# Mutations in a nanobody designed against archaeal Rpo5

The target is Rpo5, a subunit of the DNA-directed RNA polymerase of Archaea. The binder, a nanobody, sits on a site formed by helices, strands and loops, where hydrophobic and charged side chains lie close together. All structures and all gains, losses and ties described here are computed rather than measured.

Target sequence: MKIDILKHTLVPHHEIHEILSAEEVEKLLKTYKIKKEDLPQILVTDPVVKAIGAKEGDVIKIIRRSPTAGESVAYRLVVRKEII

Starting binder sequence: QVQLQESGGGLVQPGGSLRLSCAASGFPVIKYAMGWFRQAPGKEREFVAASILGGIETNYADSVKGRFTISTDNAKNTVYLQMNSLNSGDTAVYYCAATRAKSYRFSDPSEYKYWGQGTQVTVSS

Folding the sequences together gives this model.
């Protein structure tokens, strides 16, 4: 099985990608008591990032809906180069 | 210095429930991606569930959605897998795994750096 963000969005109603505002990012980080750099990363060169116009430093909210399992949410920090 | 220790496996009847625990040491689970994987005899290790950064994001394999719940207790630095409505297809050795939350391919076992030794879950008819 080879599913990534692009393949998962072949049926658009499964994933929605939103760029969070600075206020929304601040609230997220305070709520979970984390730093922005703790978030899982996505490359600025990723085709989904390019398609939605996200830039390095943006936080993307991914809303996933499954016909059988309901809704889940993921967050990704846009980076120019992965930091391990 | 990083160690993962699973517990809670055992024998259970179909339709029953079981709760697995994974005690982590050497790192805070709130900074990591914590995954559960399972492997039945003669099969490849398969993804079950993941909890990212202490539960900010959770992911489940389709085969367990609605039946299994992953959770964390950050004070105890422990991750749990609550397994309900168990059937014979759930029989496997269950492994706890950890990696830094920077990677986003949390269902891929090759993304996980640290692994526990596994705990056997057997669902007998």
């Amino acid at each position: 099985m080879k599913i990534d963000i692009l393949k998962h969005t072949l049926v658009p109603h499964h994933e929605i990608h939103e760029i969070l505002s600075a206020e929304e990012v601040e609230k997220l980080l305070k709520t979970y008591k984390i730093k922005k750099e703790d978030l899982p990363q996505i490359l600025v060169t990723d085709p989904v990032v390019k398609a939605i116009g996200a830039k390095e430093g943006d936080v993307i909210k991914i809303i996933r809906r499954s016909p059988t399992a309901g809704e889940s949410v993921a967050y990704r920090l846009v980076v120019r180069k992965e930091i391990i | 210095q990083v160690q993962l220790q699973e517990s809670g496996g055992g024998l259970v009847q179909p339709g029953g429930s079981l709760r697995l625990s994974c005690a982590a040491s050497g790192f805070p689970v709130i900074k990591y991606a914590m995954g559960w994987f399972r492997q039945a005899p003669g099969k490849e290790r398969e993804f079950v569930a993941a909890s990212i950064l202490g539960g900010i994001e959770t992911n489940y394999a389709d085969s367990v959605k609605g039946r299994f719940t992953i959770s964390t207790d950050n004070a105890k630095n422990t991750v749990y897998l609550q397994m309900n409505s168990l059937n014979s297809g759930d029989t496997a050795v269950y492994y706890c795994a950890a990696t830094r939350a920077k990677s986003y391919r949390f269902s891929d076992p090759s993304e996980y750096k640290y692994w526990g030794q596994g705990t056997q879950v057997t669902v007998s008819s």

Residues are numbered sequentially along each chain, without an antibody numbering scheme. In the starting model, binder CDR1 reaches target D38, CDR2 covers a patch that includes target Y32, L39 and R76, and CDR3 lies along target E37, P40 and Q41. Each variant is made from the best design so far.

## K102R and Y104S

In CDR3, binder K102 hydrogen-bonds to the backbone of target E37 and Q41, while binder Y104 rests against target Q41 and R76. If the binder is edited by K102R and Y104S, it is predicted to bind more strongly, and both mutations are carried forward.

The arginine loses the bond to target E37 but keeps the one to Q41 and also packs against that residue. The serine bonds to the same residue's backbone. A closer fit there may explain the gain, though neither mutation can be credited alone.

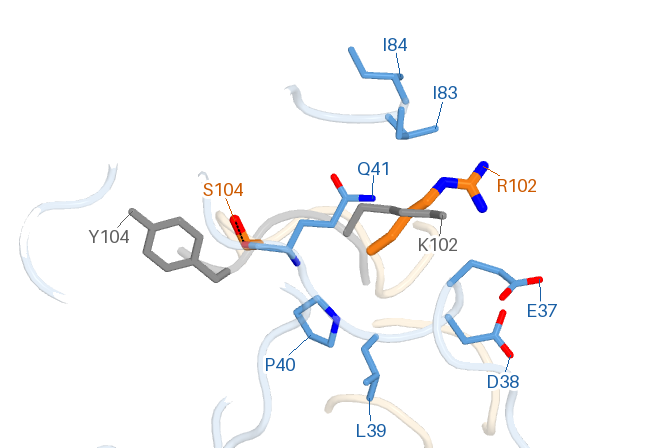
K102R and Y104S, with old side chains in gray, new ones in orange, and target residues including E37, P40 and Q41 in blue. In every panel, a dashed line is a polar contact in that particular model; the text follows the consensus of the predictions, so the two can differ.

## S104F and F106I

Binder S104 bonds to the backbone of target Q41, and binder F106 lies against target P40. Relative to the best design so far, S104F with F106I weakens the modelled association.

Neither new side chain holds a contact. Binder R102 also loses its bond to target Q41, and binder R105 its salt bridge with target E82, suggesting that the pair unsettles CDR3.

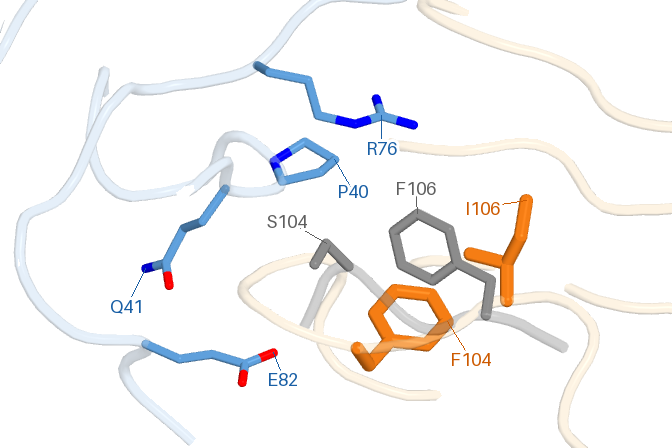
S104F and F106I beside target P40, Q41, R76 and E82.

## L53F

Binder L53, in CDR2, fits against target D38 and L39. L53F is expected to weaken binding greatly.

Phenylalanine keeps both contacts and adds target I34, but binder I52 loses its packing against target P40. The rigid ring may be too bulky to fit without displacing its neighbor.

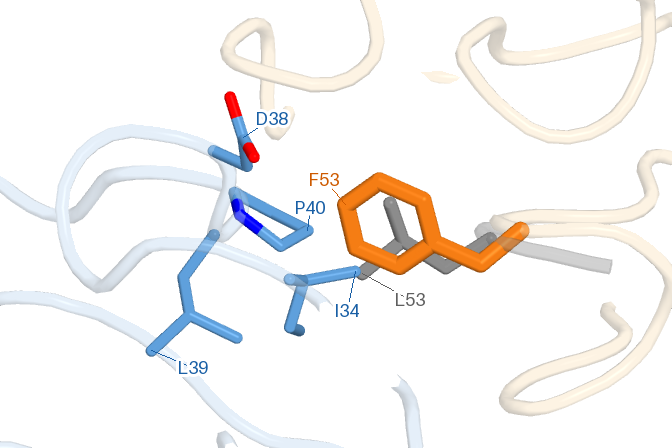
L53F among target I34, D38, L39 and P40.

## I52V

Binder I52, also in CDR2, contacts target P40. With I52V, the binder is predicted to bind about as strongly, and isoleucine stays.

The shorter valine only grazes the proline, and binder L53 loses contact with target L39. A little less hydrophobic packing appears tolerable here.

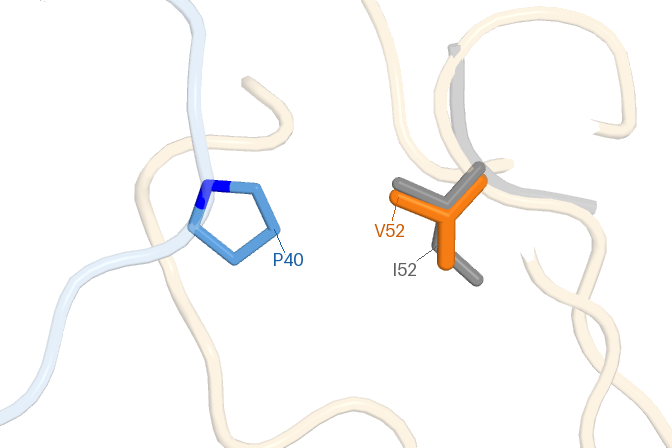
I52V next to target P40.

## R102G

Binder R102 meets target Q41 through both packing and a bond between backbones. Compared with the best design so far, R102G weakens the computed association.

Glycine retains the hydrogen bond but loses the packing. The arginine side chain therefore seems to contribute, although glycine could also make the loop too flexible.

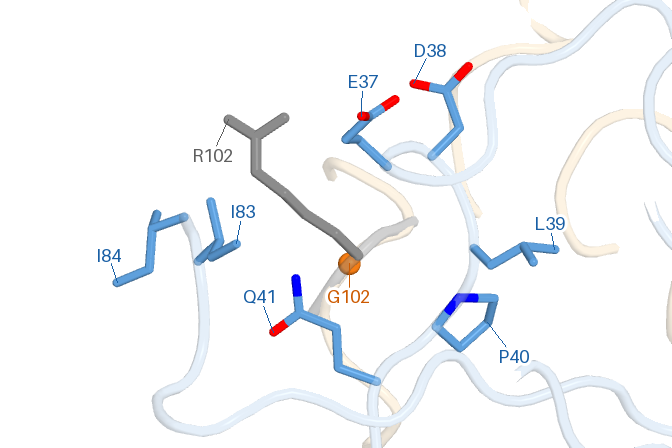
R102G with target E37 through Q41, I83 and I84.

## I56Q and E57L

In CDR2, binder I56 lies against target Y32 and Y75, while binder E57 touches target A74 and forms salt bridges with target R64 and R76. Together, I56Q and E57L are expected to weaken binding greatly.

The variant cannot be placed reliably on the target, so its contacts are unknown. Putting a polar group beside the aromatic rings and removing the charge facing the arginines could each be costly.

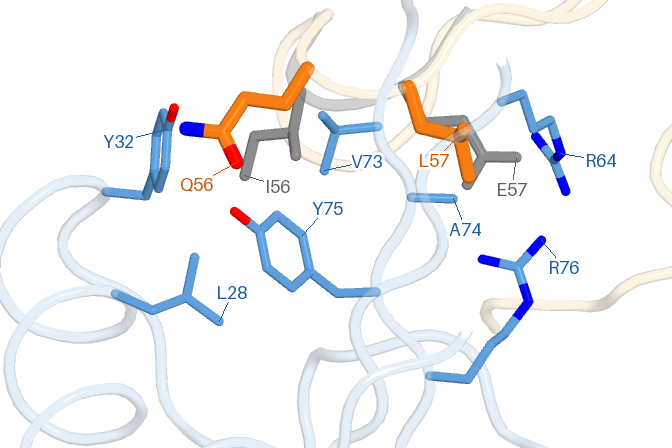
I56Q and E57L laid onto the earlier design's pose, near target Y32, R64, Y75 and R76.

## I30S

Binder I30, in CDR1, only brushes target Y32 and I34. If edited by I30S, the binder is predicted to bind more strongly, and the mutation is carried forward.

Serine makes marginal contact with target I34, and the salt bridge from binder K31 to target D38 disappears. These contacts do not explain the improvement.

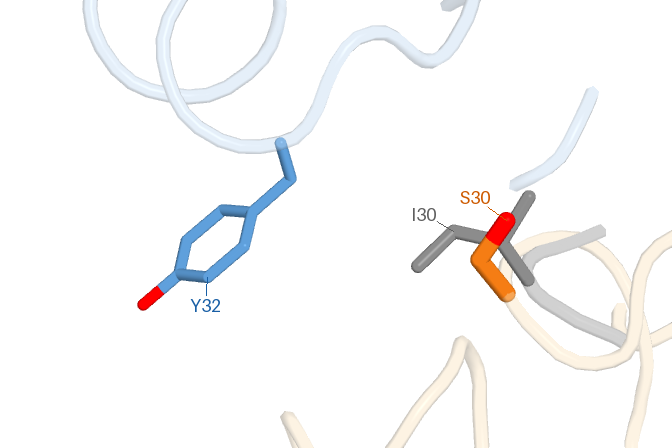
I30S near target Y32.

## S104W

Binder S104 hydrogen-bonds to the backbone of target Q41. Relative to the best design so far, S104W weakens the predicted association.

Tryptophan instead packs against target Q41 and bonds to target E82, while binder E57 loses its salt bridge with target R64. The large ring's new contacts apparently do not repay the polar ones lost.

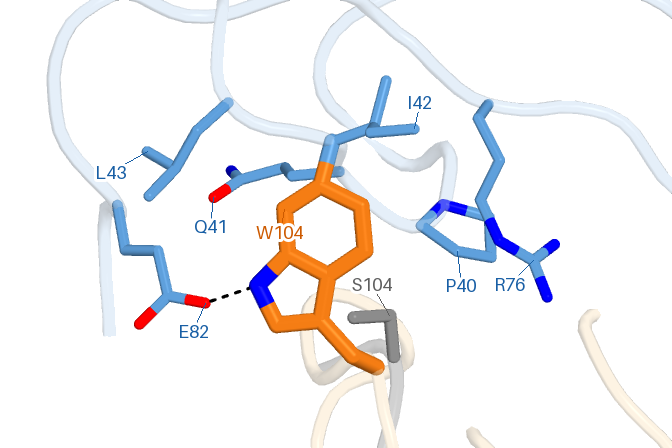
S104W with target P40 through L43, R76 and E82.

## F106M

Binder F106 rests on target P40. F106M is expected to weaken binding.

Methionine finds no lasting contact, and target Q41 loses both its packing with binder R102 and its bond to binder S104. Aromatic rings stack well on proline, and this one may also hold CDR3 in position.

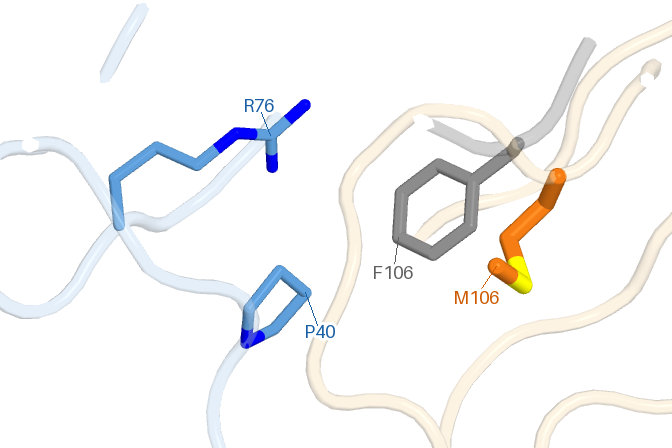
F106M beside target P40 and R76.

## E57I

Binder E57 pairs with target R64 and R76 and touches target A74. With E57I alone, the binder is predicted to bind far less strongly.

No dependable model of the complex emerges. Isoleucine cannot form salt bridges, so the lost charge is a likely cause, as it may have been in the variant containing E57L.

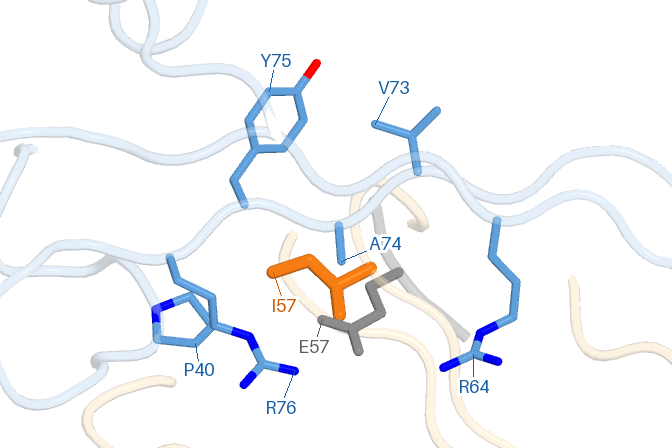
E57I with target residues including R64, A74 and R76.

## A101M

Binder A101, in CDR3, lightly touches target D38, L39 and P40. Against the best design so far, A101M weakens the modelled association.

Methionine merely skims target D38, and binder S104 loses its bond to target Q41. The longer side chain may shift the loop without finding a pocket to fill.

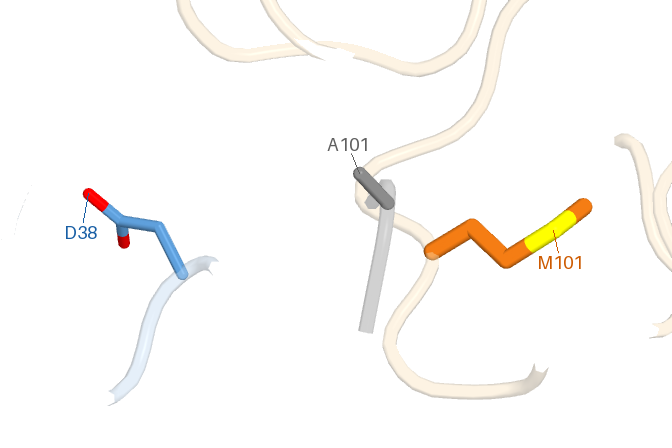
A101M near target D38.

## S103Y

Binder S103 makes only glancing contact with target P40. S103Y is expected to leave binding about as it is, and is not kept.

Tyrosine brushes target P40 and I84, and binder K31 regains its salt bridge with target D38. This CDR3 position seems to have room for a ring but little for it to grip.

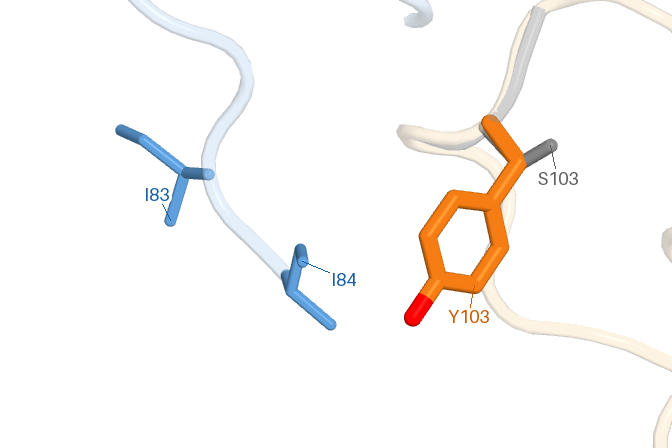
S103Y beside target I83 and I84.

## R102K and S104Y

Binder R102 and S104 both engage target Q41. If R102K and S104Y restore the starting residues, the binder is predicted to bind less strongly.

Lysine again bonds to the backbone of target E37 and Q41, and tyrosine covers target Q41, I42 and R76. As in the first variant, the arginine and serine pair comes out ahead, perhaps because its fit around target Q41 matters more than broad coverage.

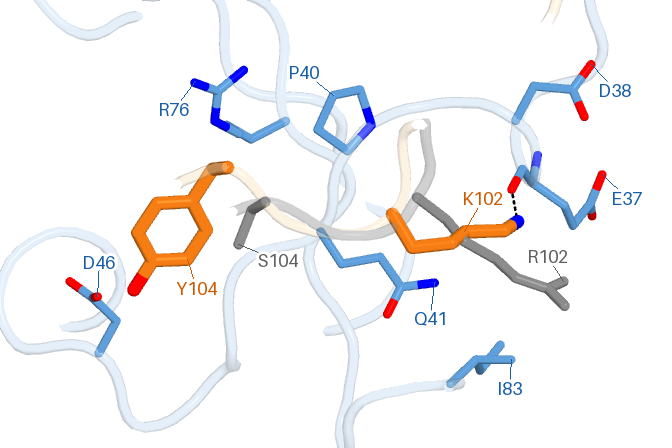
R102K and S104Y with target residues including E37, Q41 and R76.

## A101D and S104T

Binder A101 sits at the edge of target D38, L39 and P40, and binder S104 bonds to target Q41. Relative to the best design so far, A101D with S104T weakens the computed association.

Aspartate makes no stable contact, and threonine trades the hydrogen bond for packing against target R76. Repulsion from target D38 or the lost bond could be responsible.

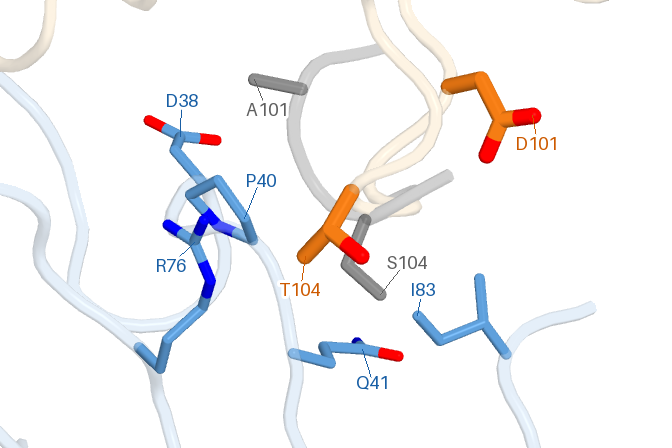
A101D and S104T near target D38, P40, Q41 and R76.

## R102Y and S104Q

Binder R102 and S104 each hydrogen-bond to the backbone of target Q41. R102Y with S104Q is expected to weaken binding greatly.

Tyrosine lies against target D38, L39 and P40, while glutamine touches target I42 and R76 and bonds to target D46. Both bonds to target Q41 are gone, which probably outweighs these additions.

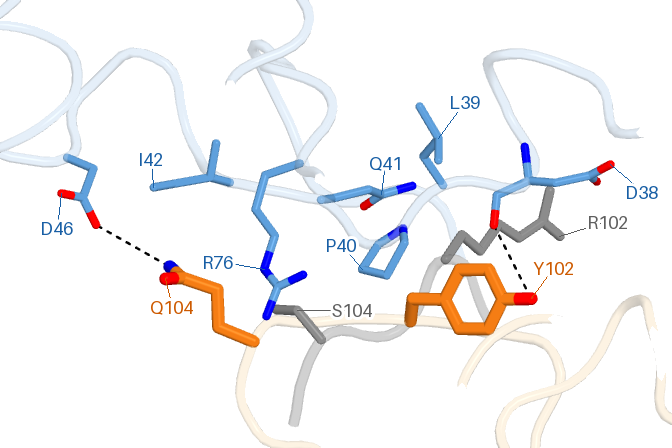
R102Y and S104Q with target D38 through I42, D46 and R76.

## R100Y

Binder R100, in CDR3, just reaches target D38. Edited by R100Y, the binder is predicted to bind about as strongly, so arginine remains.

Tyrosine has no persistent contact with the target. The original contact was slight, and losing it seems to cost little in this design.

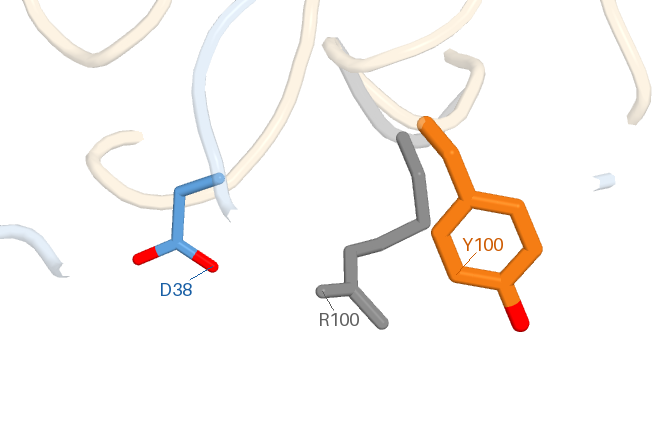
R100Y near target D38.

## E57D

Binder E57 spans target R64 and R76 while resting on target A74. Compared with the best design so far, E57D greatly weakens the predicted association.

Aspartate keeps the charge and the contacts with target A74 and R76, but no longer pairs with target R64. Charge alone appears insufficient, and glutamate's extra methylene probably supplies the reach to engage both arginines.

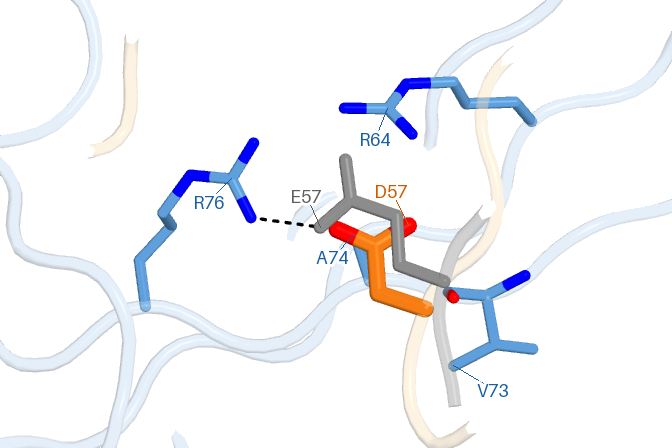
E57D with target R64, V73, A74 and R76.

## I52F

In the best design so far, binder I52 touches target P40 only lightly. I52F is expected to weaken binding greatly.

The binder's placement becomes too uncertain to assign contacts. Since the smaller valine is tolerated, a plausible reading is that this position lacks room for a ring.

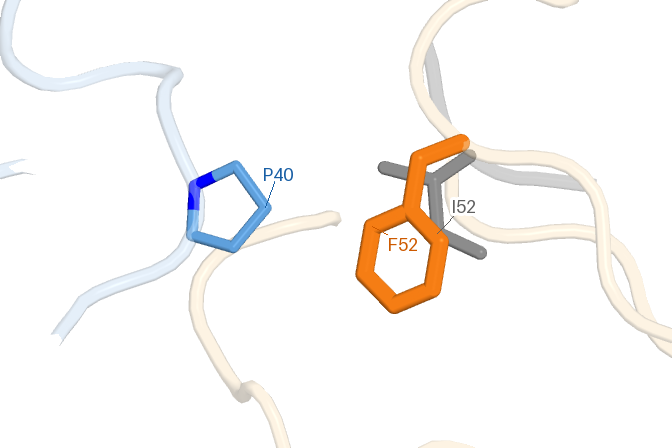
I52F beside target P40.

## T99M

Binder T99, near the start of CDR3, has no consistent contact with the target. If edited by T99M, the binder is predicted to bind more strongly, and the mutation is kept.

Methionine makes no steady contact either, but binder R102 gains a bond to the backbone of target E37, and binder S104 packs against target R76. Binder I56 also meets target L28, as it does in several weaker variants. The benefit is probably indirect, through the shape of CDR3.

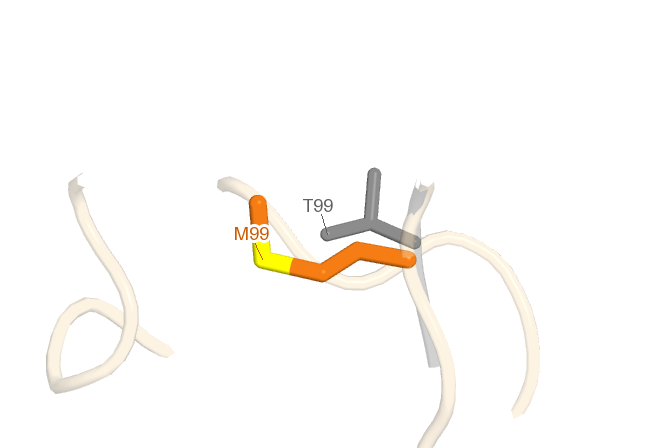
T99M, with no target residue close enough to be drawn.

## The design with I30S, T99M, K102R and Y104S

The overall best design carries these four mutations and is predicted to bind far better than the starting nanobody. Its interface is modelled with moderate confidence, and includes salt bridges from binder R100 and R105 to target D38 and E82, respectively.

Final binder sequence: QVQLQESGGGLVQPGGSLRLSCAASGFPVSKYAMGWFRQAPGKEREFVAASILGGIETNYADSVKGRFTISTDNAKNTVYLQMNSLNSGDTAVYYCAAMRARSSRFSDPSEYKYWGQGTQVTVSS

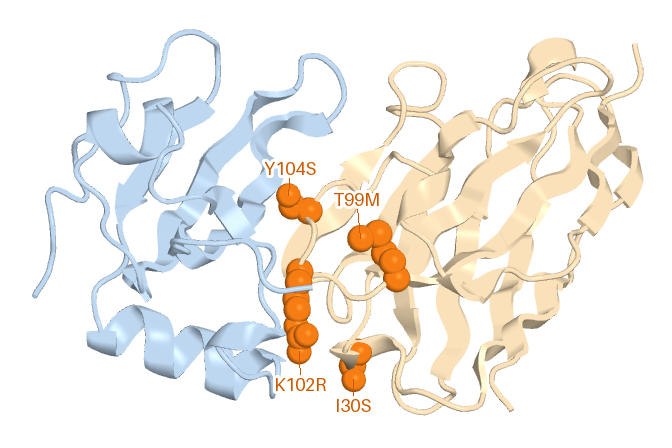
The whole final complex, with the target in pale blue, the binder in pale orange and the side chains that differ from the start as orange spheres.

## What Rpo5 wants from a binder

In CDR2, the predictions favor glutamate at binder position 57, with the charge and length to pair with target R64 and R76. They favor aliphatic side chains at binder positions 52 and 53, against target I34, D38, L39 and P40. Binder I56 covers target L28, Y32 and Y75, although it is never varied alone.

In CDR3, they favor arginine at binder position 102 and a small serine at 104, near target Q41, with phenylalanine at binder position 106 on target P40 and alanine retained at binder position 101. Binder S30 and M99 help despite little direct contact, while binder positions 100 and 103 each tolerate tyrosine.

The changes to avoid, by these predictions, are shortening or neutralizing binder E57, placing large rings at binder positions 52, 53 or 104, removing the ring at 106, and giving up the backbone pairing with target Q41 for contacts elsewhere.